Researcher: The target is a DUF3024 domain-containing protein from Myroides, possibly just one domain of it.

Target sequence: MGKIVDFDEERIKQFVESLRSDDPEIRKKLDNDFDKDGNSYILVEVRPDWMDPSIIRRHPFAKFKFIGTQKIWKLYWLRANGKWQLYDPLLEVKDLDQIFEEIRKDPYGCFFG

Starting nanobody, numbered sequentially rather than by an antibody scheme: EVQLVESGGGLVQPGGSLRLSCAASGFDFEIYSMHWVRQAPGKGLEWIGRINYIGVTNYAPSLKSLVTISRDNSKNTLYLQMNSLRAEDTATYYCVRSEGPGGMSYFDHWGQGTTVTVSS

Backbone model:
């Protein structure tokens, strides 16, 4: 019995894959991944620790939360104080492509510094 | 040791153009977002723009039509092209590295600056 494919999860996976460098040597220094937490997807940047490169750090930078009752996505960014903040420039999104494009453009420096 | 060394400043006439360079060393330049910031005499710091490590640029709205930021990762060099220069563009221009996702509080290294003077 096969699992029903989550179309949205697959699109998020493809987006995260598109952020990864094609160069394996660069991926050792800077890579991307995501974690699923209920209806939320948390995008992370993966880097070796600068003081001890044997330690791999996963730094969250974006969170996509699906609100099933409204069938919308909410986008959050991680502030320097470690708290998630609703991304005010793009509220109540139905189409993940809008979120992907906003993150790539990063017009306010919220996601990629 | 992380080093950022700006160059290319000087005297330019109004309406002219100038390209600034920032030579980076002591770190893996290609995986960092880089910024240009300026300070006019007697004024506070003004953010000009940045180019992130995936190559996307953003600029202060007031400067968007006048400046272009680019990078050459093979030469560890950040560039600022400035066009249609005006007297108010007279400033010391700084190359700045940022580390980490999100937030401008991650400006961790600054160059010494290069001075641009726009005089009539």
């Amino acid at each position: 019995m096969g699992k029903i494919v989550d179309f949205d999860e697959e699109r998020i996976k493809q987006f995260v894959e598109s952020l990864r460098s094609d160069d394996p040597e660069i991926r050792k220094k800077l890579d991307n991944d995501f974690d699923k937490d209920g209806n939320s997807y948390i995008l992370v940047e993966v880097r070796p620790d600068w003081m001890d490169p044997s330690i791999i750090r996963r730094h969250p930078f974006a969170k996509f939360k699906f609100i099933g009752t409204q069938k919308i996505w909410k986008l959050y960014w991680l502030r320097a104080n470690g708290k998630w903040q609703l991304y005010d420039p793009l509220l109540e999104v139905k189409d993940l492509d809008q979120i992907f494009e906003e993150i790539r453009k990063d017009p306010y420096g919220c996601f990629f510094g | 040791e992380v080093q950022l060394v700006e160059s290319g400043g000087g005297l330019v006439q109004p309406g002219g153009s100038l390209r600034l360079s920032c030579a980076a060393s002591g770190f893996d330049f290609e995986i960092y977002s880089m910024h240009w910031v300026r300070q006019a005499p007697g004024k506070g710091l003004e953010w000009i723009g940045r180019i992130n490590y995936i190559g996307v640029t953003n600029y202060a709205p007031s400067l968007k039509s006048l400046v272009t930021i680019s990078r050459d990762n093979s030469k560890n060099t950040l560039y600022l092209q400035m066009n249609s220069l005006r007297a108010e563009d007279t400033a010391t221009y700084y190359c700045v590295r940022s580390e980490g996702p999100g937030g401008m509080s991650y400006f961790d290294h600054w160059g010494q600056g290069t001075t641009v003077t726009v005089s009539s």

Where is the site?

Modeller: It spans target helices around K29 and K105, strands carrying E45, R47 and R79, and loops including W50 and D106 to G113. All structures and binding effects here are computed, not measured, and may be mistaken.

Researcher: Does Y106F in CDR3 improve binding, or is it a liability?

Modeller: It improves predicted binding and becomes the current lead. The starting nanobody has no reliable pose, and F106, lacking the hydroxyl, makes no consistent target contact, so contacts don't explain the gain.

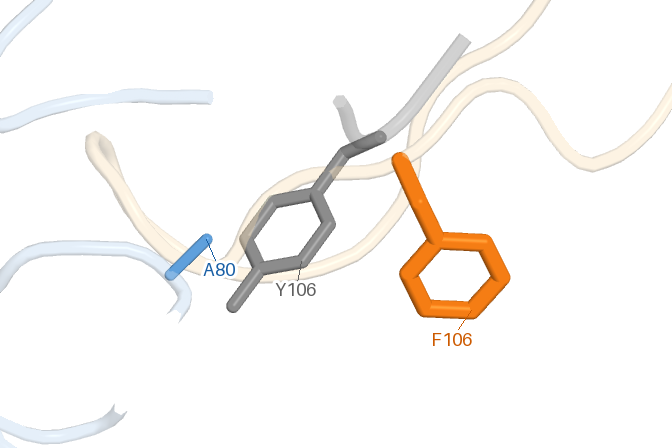
Y106F near target A80, with the old side chain gray, the new one orange and target residues blue. These views use one predicted model apiece and draw its polar contacts as dashes; the description keeps to bonds found in a majority of the models.

Researcher: Might a variant with D28Y and Y32M in CDR1, plus E99D and G100E in CDR3, bind more poorly?

Modeller: Yes, poorer binding is expected, with no dependable pose. Binder D28 forms a salt bridge with target K29, while the other three only graze the target. Losing that charge pair may matter, but its effect isn't isolated.

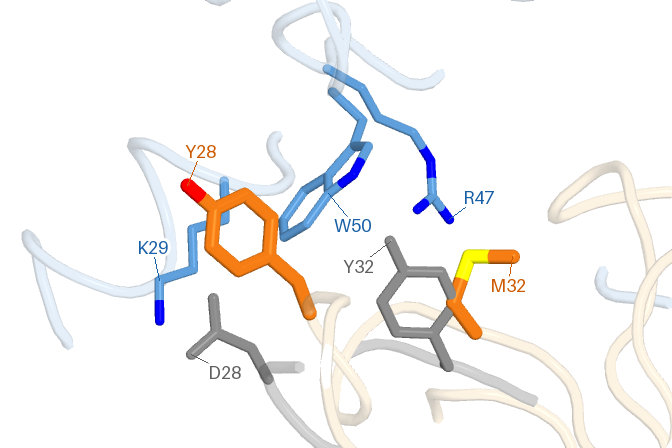
D28Y and Y32M with target K29, R47 and W50.

Researcher: V56E in CDR2 would impair recognition. True?

Modeller: True, predicted recognition suffers and placement becomes uncertain. Valine rests against target K105. Glutamate could pair with that lysine, but perhaps pays too much for shedding water.

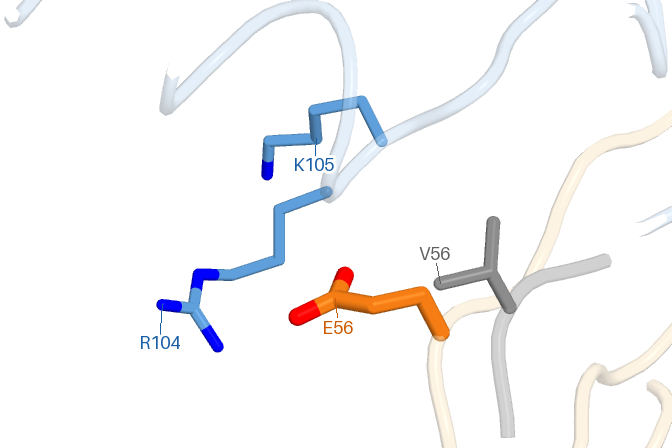
V56E beside target R104 and K105.

Researcher: What do Y53K and M104F do to the strength of the complex?

Modeller: They are predicted to weaken it greatly, leaving no clear pose. In CDR2, Y53 lies against target L30 and hydrogen-bonds to target E45; in CDR3, M104 meets target L78. Lysine lacks the ring and phenylalanine is stiffer than methionine, so either could be responsible.

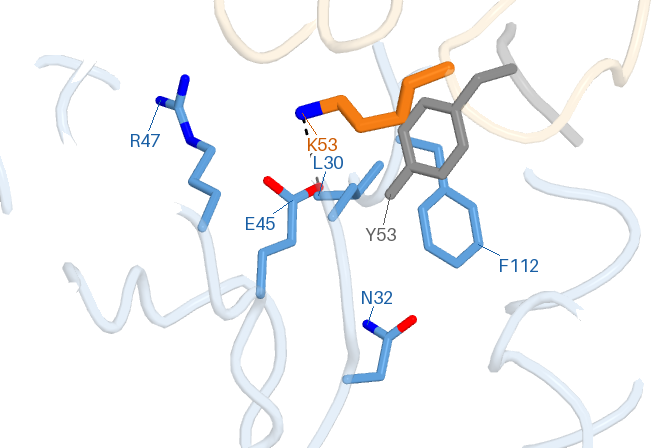
Y53K among target L30, E45 and F112.

Researcher: Classify G100M's effect on affinity: enhancing, neutral or detrimental?

Modeller: Detrimental, as modelled, with the docking unresolved. The glycine just brushes target E45 and G113. A side chain may crowd this spot or restrict how CDR3 bends.

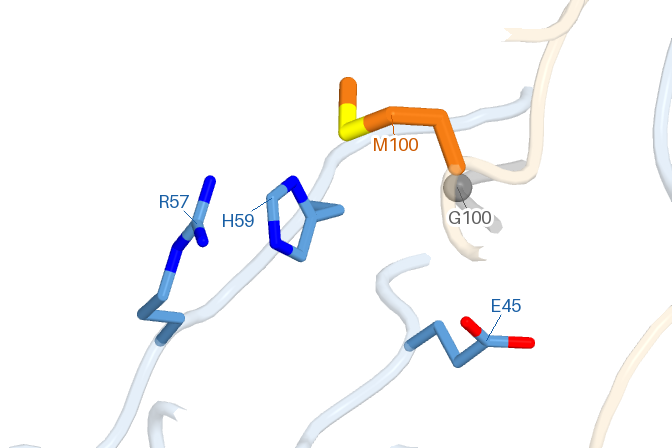
G100M near target E45, R57 and H59.

Researcher: Suppose I31S is introduced into CDR1. What happens?

Modeller: Predicted binding weakens sharply, and no trustworthy pose remains. Isoleucine nestles against target K29 and L30, while its backbone hydrogen-bonds to target R47. Small, polar serine probably cannot replace that hydrophobic packing.

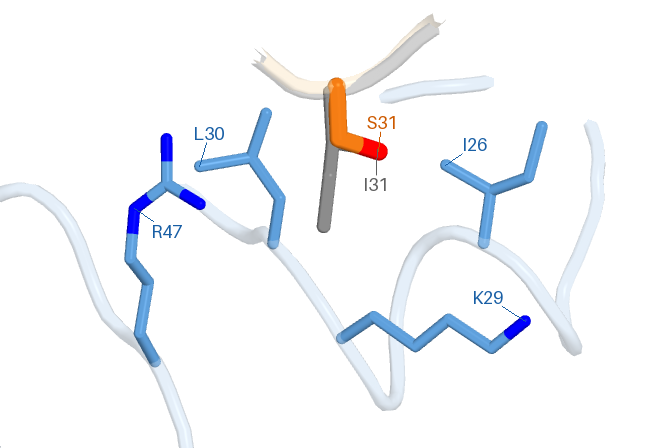
I31S, laid onto the earlier design's pose, with target K29, L30 and R47.

Researcher: Does Y53G with G103I improve binding, or is it a liability?

Modeller: It's a large predicted liability, without a settled pose. Y53G removes the ring and hydroxyl that engage target L30 and E45. G103I adds branched bulk where CDR3 bonds backbone to backbone with target A80. Their effects can't be separated.

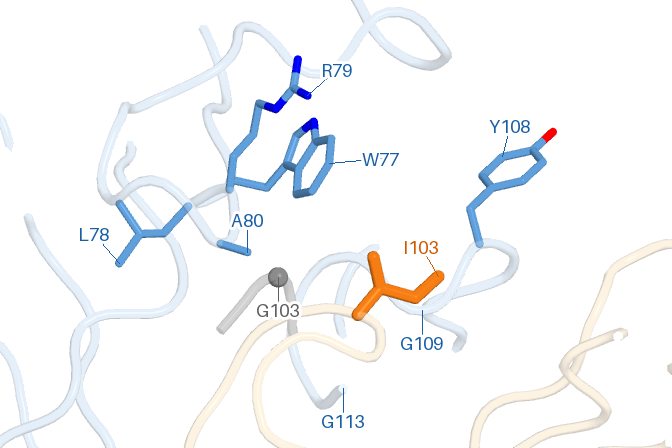
G103I near target W77, R79 and A80.

Researcher: Might the G100Y variant bind more poorly?

Modeller: Yes, poorer binding is expected. Glycine's faint contact with target E45 and G113 gives way to an uncertain pose. A ring fails as flexible methionine does, suggesting this position needs smallness or backbone freedom.

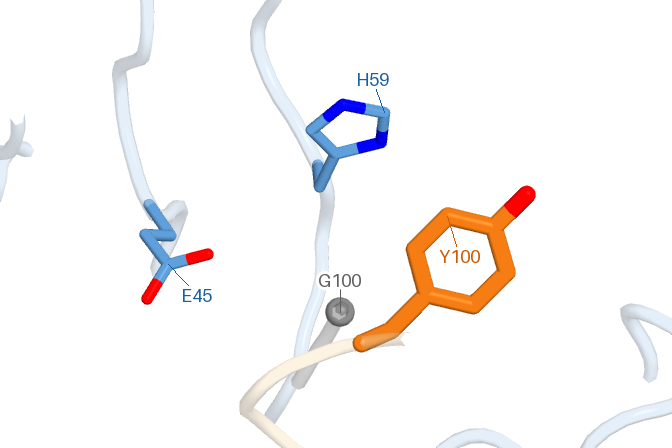
G100Y beside target E45 and H59.

Researcher: I31M would impair recognition. True?

Modeller: True, modelled recognition is impaired and the pose is unreliable. Methionine is hydrophobic too, so isoleucine's branched shape may be what suits target K29 and L30.

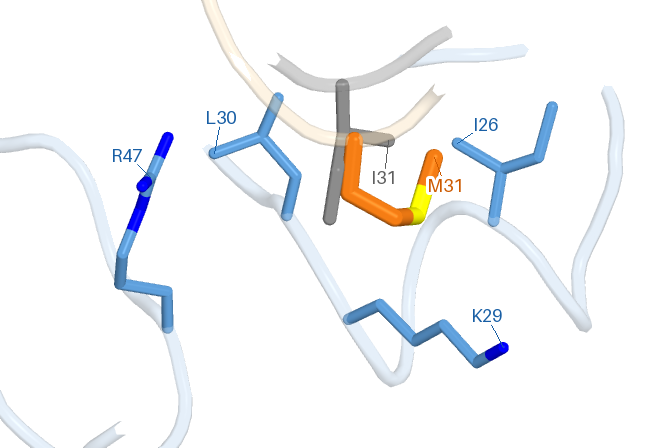
I31M with target I26, K29, L30 and R47.

Researcher: What does S33D in CDR1 do to the strength of the complex?

Modeller: It weakens the predicted complex and leaves its arrangement doubtful. Serine hydrogen-bonds to the backbone of target G113. Aspartate swaps that hydroxyl for a charge, which the current lead may accommodate poorly.

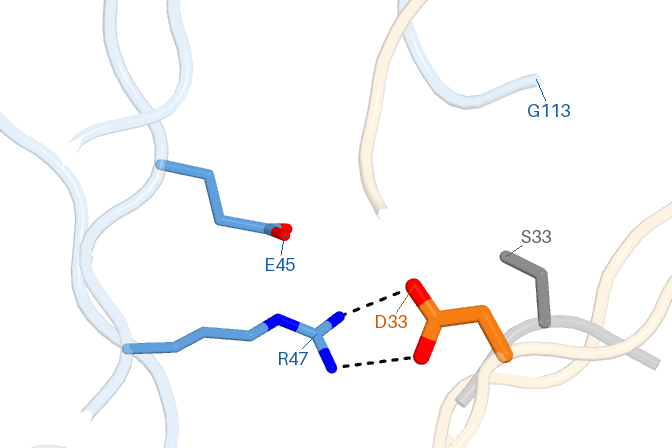
S33D near target E45, R47 and G113.

Researcher: Is S33T enhancing, neutral or detrimental?

Modeller: Neutral for predicted affinity, so serine stays. Threonine keeps a hydroxyl and bonds to the target backbone at F112 instead of G113. Binder N58 trades a bond to target P107 for one to target K105, and binder R50 loses its salt bridge with target D106.

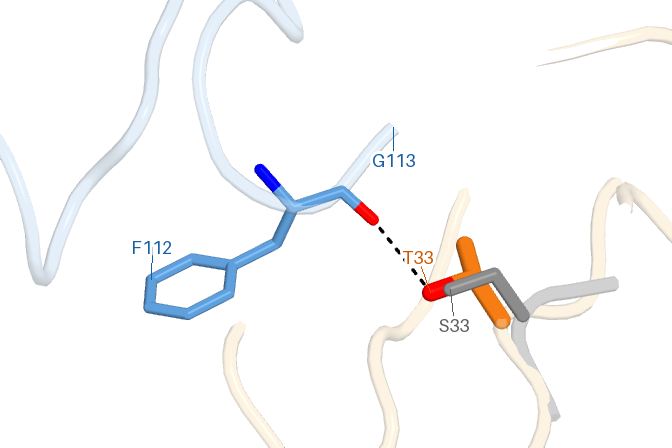
S33T beside target F112 and G113.

Researcher: Suppose N58R in CDR2 comes with G102L, M104W and S105N in CDR3. What happens?

Modeller: Binding is expected to weaken, with no convincing pose. Binder N58 hydrogen-bonds to the target backbone at D106 and P107, and binder G102 pairs backbones with target F111. Binder M104 meets target L78, and binder S105 skims target G113. Every replacement is larger, so crowding is plausible, though no culprit is isolated.

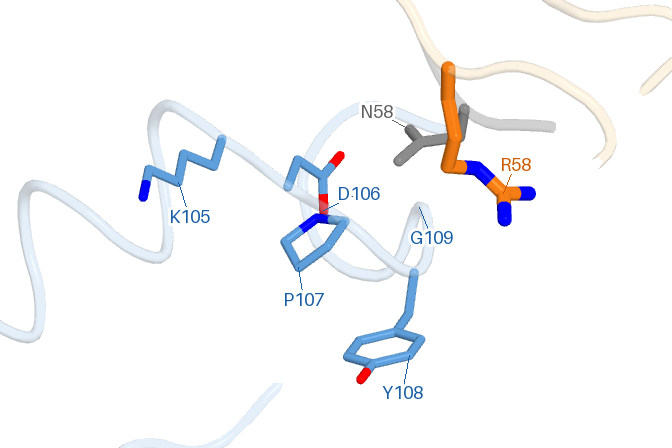
N58R near target K105, D106 and P107.

Researcher: Does G103E improve binding, or is it a liability?

Modeller: It improves predicted binding and joins the current lead. Glycine offers only a backbone bond to target A80. Glutamate also bonds there, lies against target W77, R79 and A80, and forms a salt bridge with that arginine. Binder M104 gains contact with target A80 too. Together these apparently outweigh some lost packing by binder N52 and Y53.

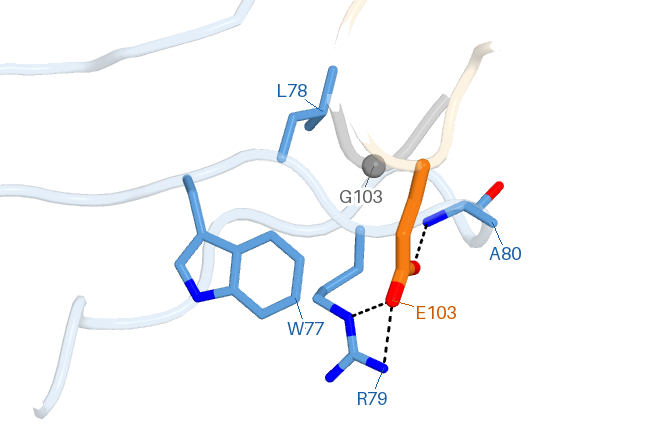
G103E with target W77, L78, R79 and A80.

Researcher: Might the variant with I31Y and N58S bind more poorly?

Modeller: Yes, poorer binding is expected. Tyrosine keeps the backbone bond to target R47 and contact with target L30, but exchanges target K29 for I26. The shorter serine loses asparagine's bond to target P107. Either change could account for it.

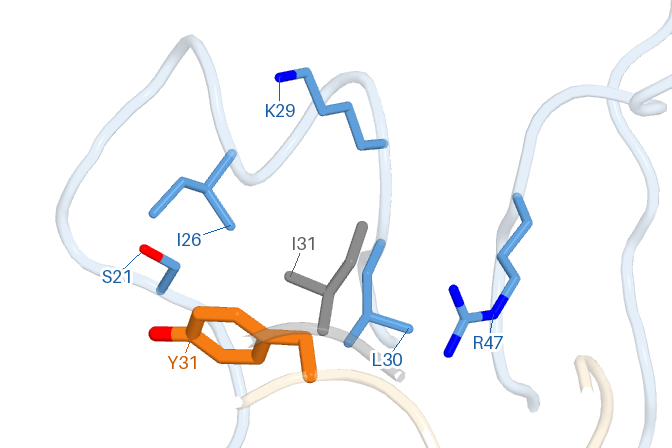
I31Y among target I26, K29, L30 and R47.

Researcher: E103G with F106G would impair recognition. True?

Modeller: True, predicted recognition falls steeply and the binder shifts. The salt bridge to target R79 and surrounding packing vanish, and binder G103 bonds to target E45 instead. Binder S33, E99 and P101 also lose contacts. Binder position 106 has no stable contact either way, though glycine there may loosen CDR3.

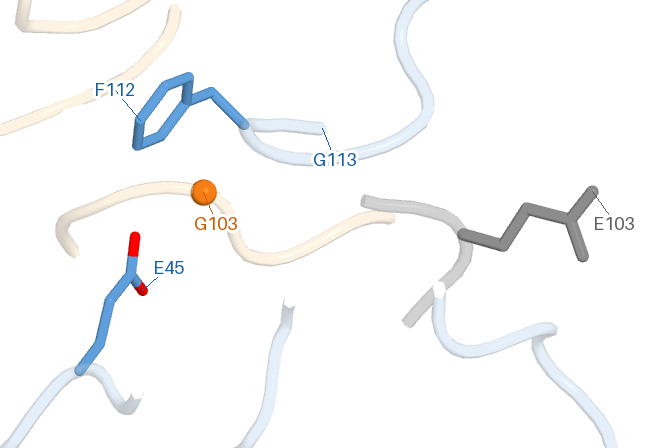
E103G, with the old binder laid onto the new pose, near target E45, F112 and G113.

Researcher: What do V56G and D108S do to the strength of the complex?

Modeller: They are predicted to strengthen it, and both carry forward. Glycine only skims target R104 and K105, giving up valine's packing, while binder I54 gains contact with that arginine. In CDR3, serine settles against target W50, where aspartate has no lasting contact. Binder N52 and S105 gain packing, while binder S33 and E99 lose contacts with target G113 and R47, respectively. Extra room in CDR2 or less charge beside the tryptophan could explain the gain.

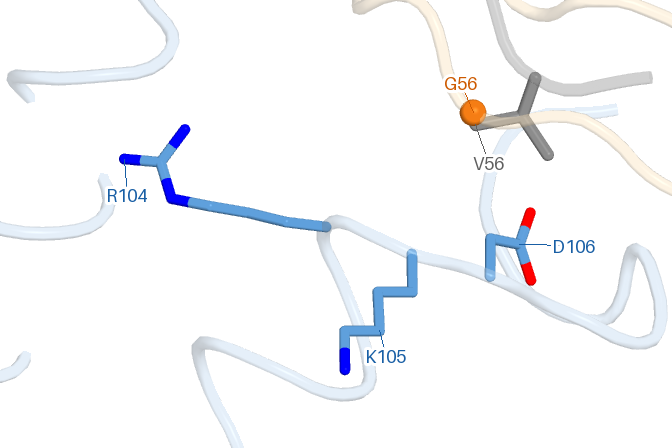
V56G near target R104, K105 and D106.

Researcher: Classify S33D, N52A, I54L and S98A together: enhancing, neutral or detrimental?

Modeller: Strongly enhancing in the prediction, so all four stay. Binder D33 touches target G113 and bonds to its backbone, replacing serine's bond to target F112. In CDR2, A52 and L54 keep contact with target F112, though leucine drops target R104. In CDR3, A98, like serine, hardly reaches target G113. Binder G102 gains a backbone bond with target F112, while binder Y53 and N58 lose hydrogen bonds.

A less polar patch may suit the target's phenylalanine, but no substitution can be credited individually. Since S33D alone hurts an earlier lead, its effect may depend on its neighbours, or the others may outweigh it.

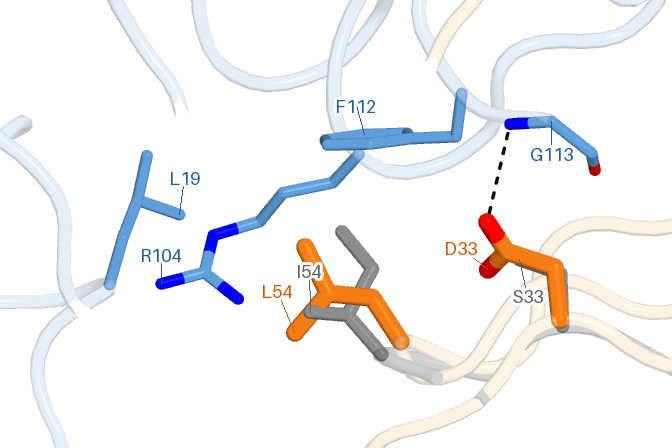
I54L and S33D with target L19, R104, F112 and G113.

Researcher: Which design is best overall?

Modeller: That last variant, with a confidently modelled interface and far better predicted binding than the start. It carries S33D, N52A, I54L, V56G, S98A, G103E, Y106F and D108S.

Final sequence: EVQLVESGGGLVQPGGSLRLSCAASGFDFEIYDMHWVRQAPGKGLEWIGRIAYLGGTNYAPSLKSLVTISRDNSKNTLYLQMNSLRAEDTATYYCVRAEGPGEMSFFSHWGQGTTVTVSS

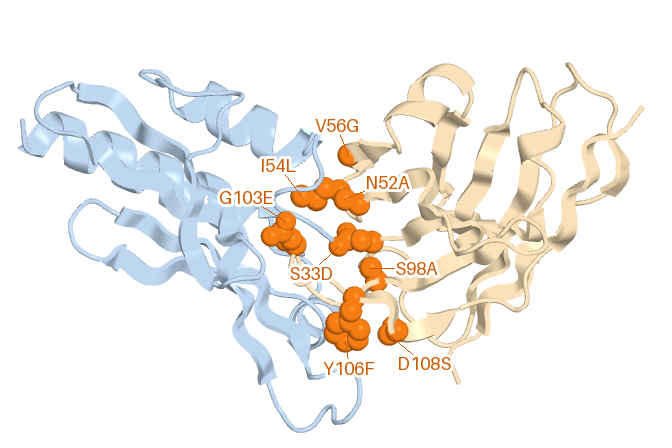
The whole final complex, target pale blue and binder pale orange, with side chains that differ from the start as orange spheres.

Researcher: What does this target want from a binder?

Modeller: The predictions favor complementary charges around nonpolar packing. Binder D28, R50 and E103 pair with target K29, D106 and R79, respectively, with the clearest evidence for E103. Branched binder I31 fits target K29 and L30. The binder's small A52, aromatic Y53 and aliphatic L54 cover target F112, while its E99, F106, S108 and H109 gather at target W50.

They also favor a compact CDR3 turn: glycine at 100, proline at 101 against target H59 and F61, and glycine at 102 for backbone pairing. In the binder, they argue against bulk at 100, glutamate at 56, serine or methionine at 31 and, from combined substitutions only, removing the ring at 53.